Researcher: The target is a helix-hairpin-helix DNA-binding motif class 1 domain-containing protein from Gammaproteobacteria, or one domain of it: MAGTVKKRAKVKNTSSLETIEGVGPKRRQMLLKYMGGLQGLRNASVEEIAKVPGISQGLAEKIFWSLKH

The starting binder is a nanobody: EVQLVESGGGLVQPGGSLRLSCAASGRTFSIAAMAWYRQAPGKGRELVAGILGSPFQHYADSVKGRFTISRDNAKNTLYLQMNSLRPEDTAVYYCAAWVYYRAGGRNLVWNELKYWGQGTLVTVSS

How does it sit?

Modeller: All the structures and binding effects here are predicted, not measured. Numbering runs sequentially along each chain, with no antibody scheme. The binder gathers around target Trp65, touching it with Ala33 in CDR1, nearby Ala35, framework Leu47, Leu52 and His58 in CDR2, and Trp98 in CDR3. Binder Phe56 lies against target Gln57 and Glu61, and framework Tyr37 meets target His69.

Researcher: What does His58Val do to the binder, given that the histidine rests on target Trp65?

Modeller: Predicted affinity is lower, so the starting design remains our template, the best design so far. The mutant has no reliable pose. Valine may be too short to replace a ring against the tryptophan.

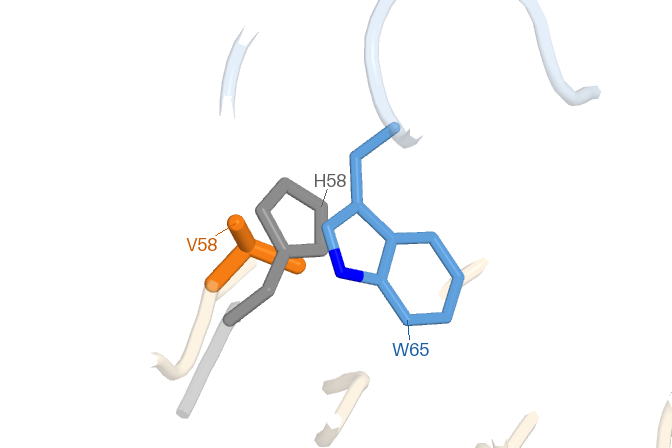
His58Val beside target Trp65, with the old side chain gray, the new one orange and the target blue. Here and below, any dashes link polar atoms that lie close in one sampled model; a bond that most other predictions lack is treated as absent in the text.

Researcher: And Gly50Ala, where a CDR2 glycine grazes the same tryptophan?

Modeller: It is predicted to bind more weakly, and its placement is uncertain. There may be no room for even a methyl group.

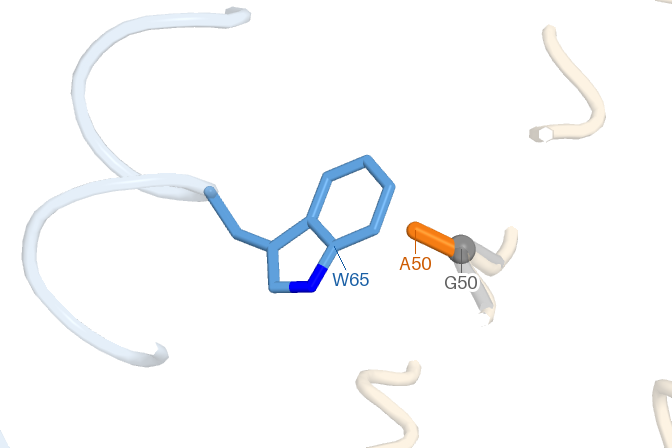
Gly50Ala, laid onto the earlier pose, with target Trp65.

Researcher: Tyr100 in CDR3 just brushes target Ser45. What about Tyr100Met?

Modeller: That mutant is a poorer predicted binder, without a dependable pose. So faint a contact hardly explains the loss, though the tyrosine's ring or hydroxyl may help position the loop.

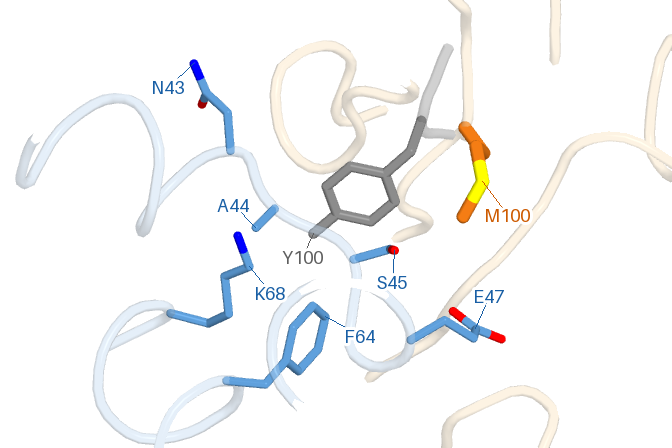
Tyr100Met, laid onto the earlier pose, near target Ser45, Phe64 and Lys68.

Researcher: What happens with Asn111Val, at a CDR3 residue lightly touching target Asn43?

Modeller: Predicted affinity is higher, and this becomes the template. The pose shifts, but the valine has no persistent target contact. Its branched side chain might favor a more suitable loop shape.

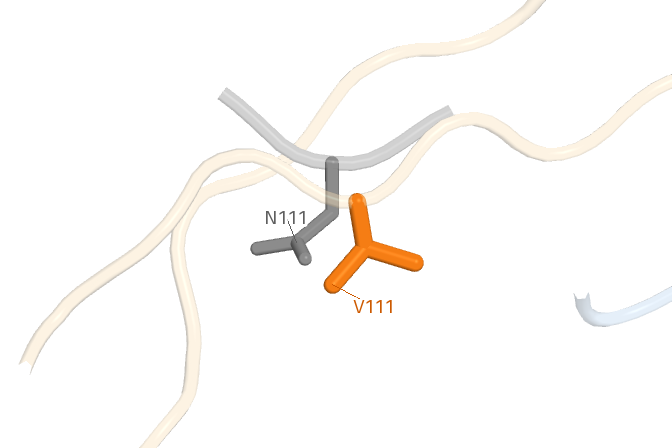
Asn111Val, with the old binder laid onto the new pose.

Researcher: How do Asn107Leu and Lys114Asp fare together in CDR3? The asparagine has no regular target contact, and the lysine grazes target Thr4.

Modeller: The predicted effect is negative, and neither is kept. No convincing pose emerges. The charge reversal could disturb the loop, but this pair cannot separate the two effects.

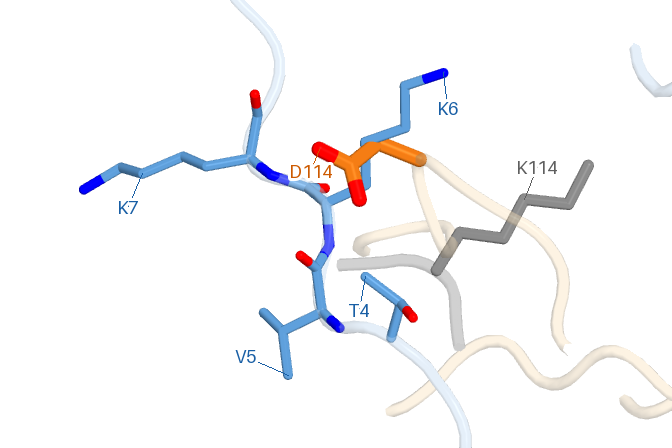
Lys114Asp, laid onto the earlier pose, near target Thr4, Val5, Lys6 and Lys7.

Researcher: And Asn107Leu alone, replacing that same unengaged asparagine?

Modeller: It too is expected to be a weaker binder, with an unsettled pose. The leucine therefore suffices for a loss on this template, perhaps because this loop arrangement leaves it no useful partner.

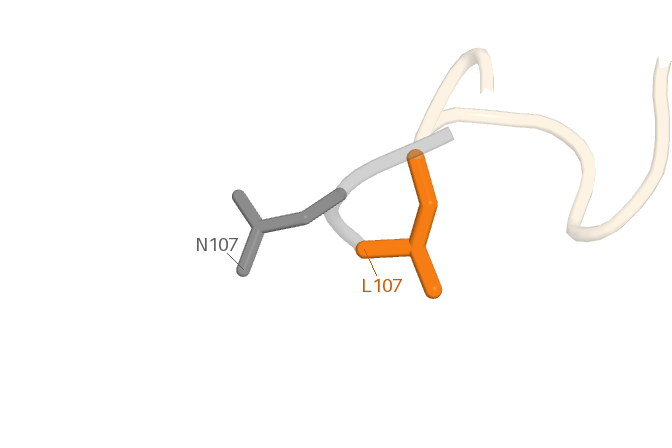
Asn107Leu, with no target residue close enough to draw.

Researcher: Binder Glu112 lies against target Asn43 and forms a salt bridge with target Lys68, while binder Leu113 skims target Val5. What of Glu112Ala with Leu113Val?

Modeller: Predicted affinity is lower, and the mutant cannot be placed reliably. Alanine cannot form the salt bridge, a plausible cause, although the valine may contribute.

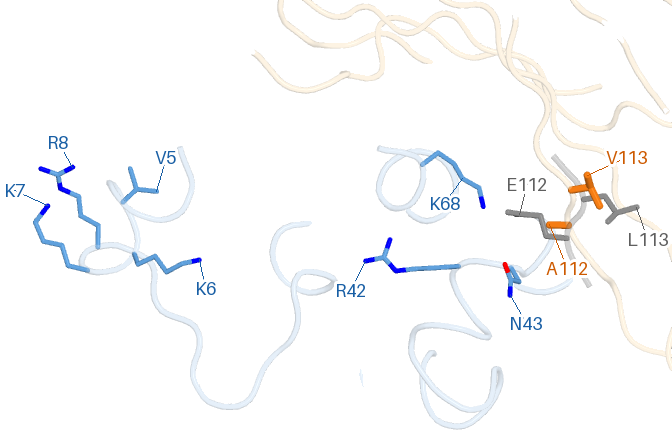
Glu112Ala and Leu113Val near target Val5, Asn43 and Lys68.

Researcher: Pro55 in CDR2 has no lasting contact with the target. What does Pro55Gly do?

Modeller: The mutant is predicted to bind more tightly, so Gly55 joins Val111 in the template. The glycine has no lasting contact either, but the pose moves and binder Tyr37 regains its packing against target His69. A freer backbone may let CDR2 settle differently.

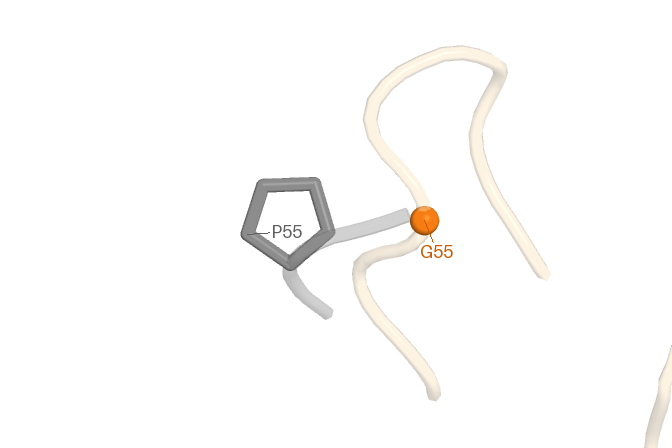
Pro55Gly, with the old binder laid onto the new pose.

Researcher: And Leu52Arg? The leucine sits against target Val46, Glu61, Phe64 and Trp65.

Modeller: Predicted affinity is much lower, with no trustworthy pose. Despite the glutamate, this patch is largely nonpolar, and burying a long, charged side chain there is probably costly.

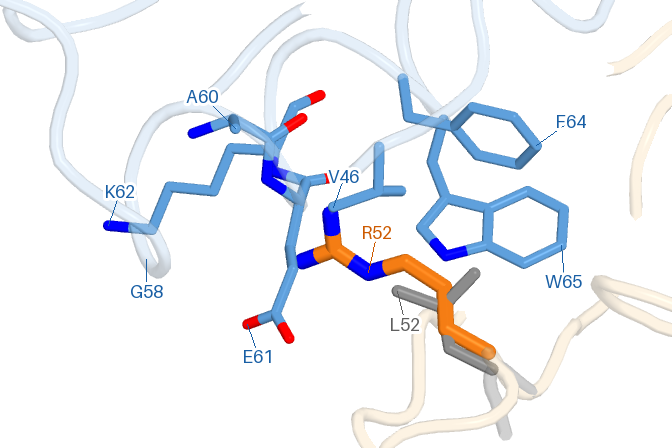
Leu52Arg, laid onto the earlier pose, among target Val46, Glu61, Phe64 and Trp65.

Researcher: Binder Trp98 leans on target Trp65 and Lys68. How does Trp98Met compare?

Modeller: Predicted affinity is about the same, and the template keeps tryptophan. Methionine only brushes those two residues, while binder Tyr100 gains packing against target Asn43, which may compensate.

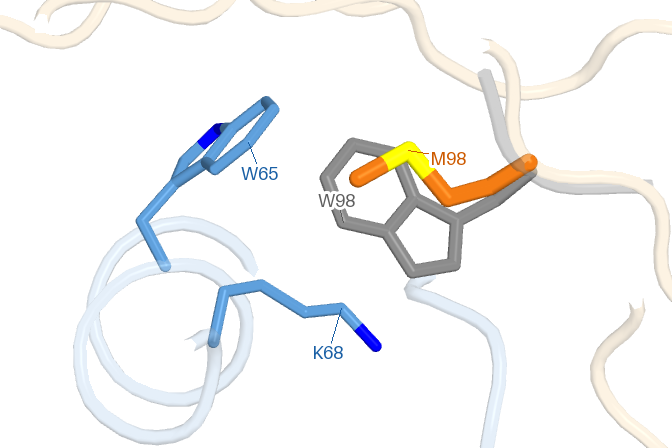
Trp98Met beside target Trp65 and Lys68.

Researcher: What about Tyr100Leu? In this template the tyrosine contacts target Ala44, Ser45 and Phe64 and hydrogen-bonds to Lys68.

Modeller: It is a far poorer predicted binder, and its pose is unresolved. Leucine, like methionine earlier, lacks both ring and hydroxyl, suggesting that hydrophobicity alone is insufficient here.

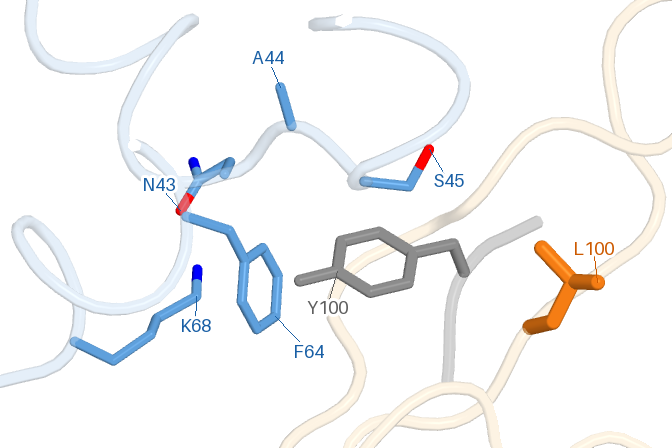
Tyr100Leu, laid onto the earlier pose, near target Ala44, Ser45, Phe64 and Lys68.

Researcher: What does Glu112Thr do, replacing the glutamate that touches target Asn43 and pairs with Lys68?

Modeller: The predicted effect is negative. Threonine hydrogen-bonds to the backbone of target Asn43, which apparently does not repay the lost salt bridge.

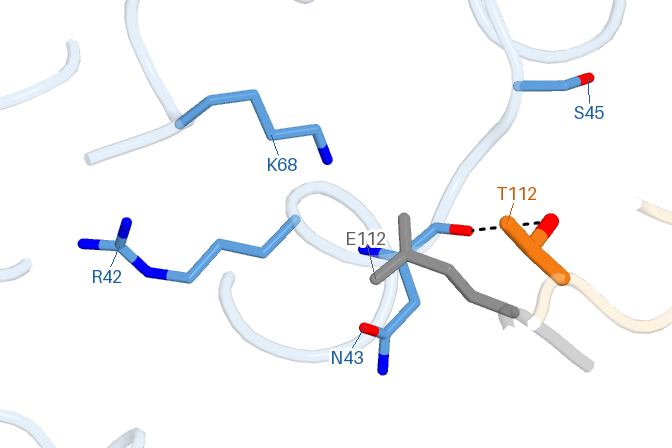
Glu112Thr with target Arg42, Asn43, Ser45 and Lys68.

Researcher: And Glu112Leu, starting from the same contacts?

Modeller: This mutant is predicted to bind much more weakly, so glutamate stays. Leucine scarcely reaches target Asn43 and Lys68. Binder Tyr37 also loses target His69, binder Tyr100 loses target Phe64, and binder Trp110 loses its hydrogen bond to target Glu48. In this pose, the site seems to prefer a negative charge, with a neutral polar group costing less than a nonpolar one.

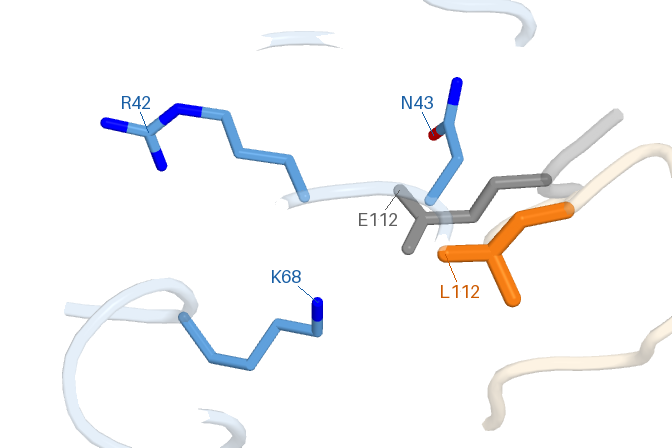
Glu112Leu, with the old binder laid onto the new pose, near target Arg42, Asn43 and Lys68.

Researcher: That CDR3 Trp110 both rests on target Glu48 and hydrogen-bonds to it. What happens with Trp110Arg?

Modeller: The mutant is expected to be a stronger binder and becomes the template. In a shifted pose, arginine forms a salt bridge with target Glu48 and lies against Met35, Asn43, Ala44 and Glu48. It hydrogen-bonds to the backbone of target Met35, and its own backbone bonds to Asn43. Binder Arg102 also pairs with target Glu48, binder Tyr100 meets target Asn43, and binder Leu47 replaces Tyr37 in packing against target His69. Charge complementarity probably helps.

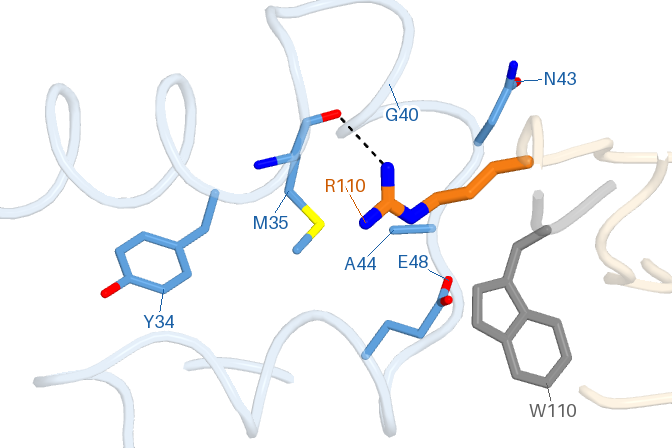
Trp110Arg among target Met35, Asn43, Ala44 and Glu48.

Researcher: What about Asn107Leu with Leu113Pro? Neither old residue consistently touches the target in this template.

Modeller: Predicted affinity is higher, and both mutations enter the template. The pose shifts, and the backbone of Leu107 hydrogen-bonds to target Ser45 and Glu48, while Pro113 remains unengaged. Binder Tyr37 trades a hydrogen bond to the backbone of target Lys68 for one to that of His69, and packs there too. Binder Phe56 gains target Lys62, while binder Leu47 and Tyr100 release target His69 and Asn43, respectively.

Proline may stiffen CDR3 into a shape that presents its backbone. However, the template has changed since Asn107Leu was unfavorable alone, so neither mutation can take sole credit.

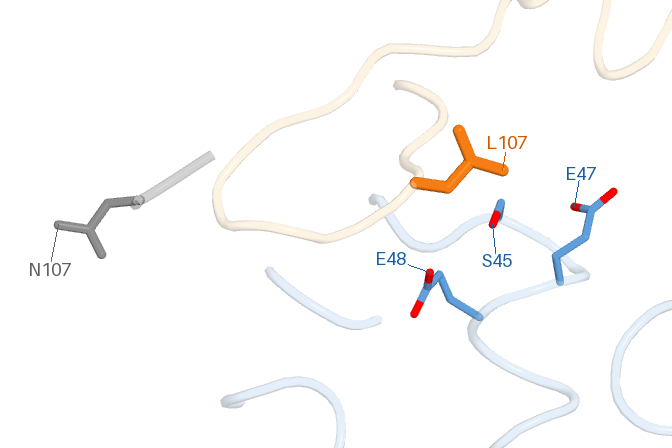
Asn107Leu, with the old binder laid onto the new pose, near target Ser45, Glu47 and Glu48.

Researcher: Phe56 in CDR2 now lies against target Glu61, Lys62 and Trp65. What does Phe56Met do?

Modeller: The predicted effect is roughly neutral, and the template stands. Methionine keeps target Glu61 and Trp65 but loses Lys62, so a ring seems dispensable.

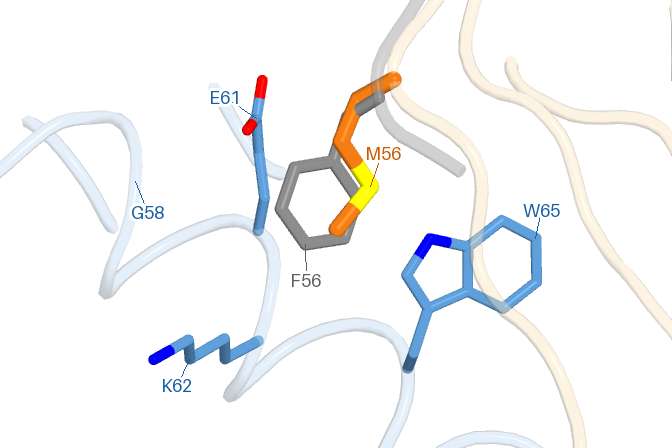
Phe56Met beside target Gly58, Glu61, Lys62 and Trp65.

Researcher: And Phe56Trp, against that same patch?

Modeller: Predicted affinity is essentially unchanged, so phenylalanine stays. Tryptophan keeps the same partners. Binder Arg106 gains a hydrogen bond to the backbone of target Gly40, and binder Val109 packs against target Lys68, but binder Ala33 and Tyr37 lose target Trp65 and His69, respectively. These changes may cancel out.

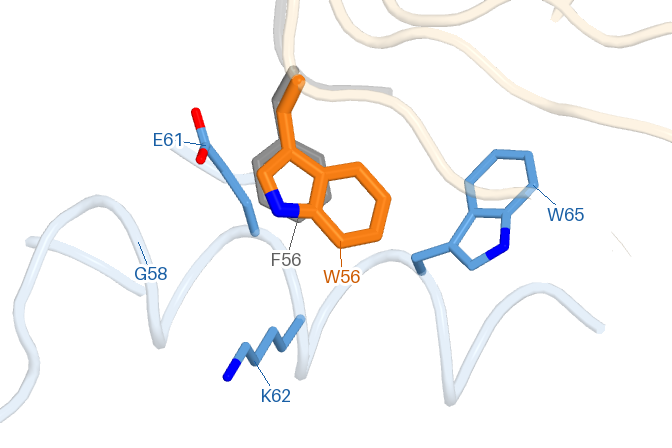
Phe56Trp beside target Gly58, Glu61, Lys62 and Trp65.

Researcher: Which design is best overall?

Modeller: The template carrying Pro55Gly, Asn107Leu, Trp110Arg, Asn111Val and Leu113Pro is a far better predicted binder than the start, with a confidently modelled interface. Its sequence is: EVQLVESGGGLVQPGGSLRLSCAASGRTFSIAAMAWYRQAPGKGRELVAGILGSGFQHYADSVKGRFTISRDNAKNTLYLQMNSLRPEDTAVYYCAAWVYYRAGGRLLVRVEPKYWGQGTLVTVSS

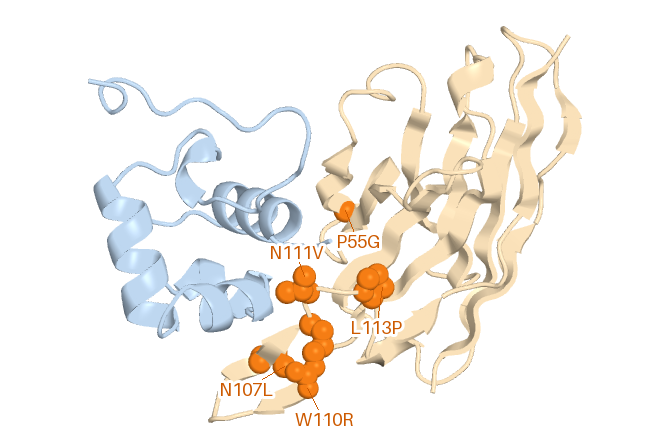
The whole final complex, with the target pale blue, the binder pale orange and side chains that differ from the start as orange spheres.

Researcher: What does this target want from a binder?

Modeller: The predictions favor a largely nonpolar cover over target Phe64 and Trp65, built from binder Ala33, Leu47, Leu52, Phe56, His58 and Trp98. Binder positions 56 and 98 tolerate the other large hydrophobic residues tried. The predictions disfavor arginine at 52, valine at 58, alanine in place of Gly50, and methionine or leucine in place of Tyr100, which ends up hydrogen-bonded to target Glu47.

They also favor a CDR3 whose backbone, at positions 107 and 109 to 111, hydrogen-bonds to target Asn43, Ser45, Glu48, Lys68 and His69. Loop shape appears to matter: binder Val111 has no persistent contact at first, yet finally lies against target Arg42, Lys68 and His69.

Arginine is preferred at binder 110 and glutamate at 112, where leucine is especially costly. Their salt bridges belong to earlier poses and are absent from the final interface, so any such explanation needs rechecking whenever the pose moves.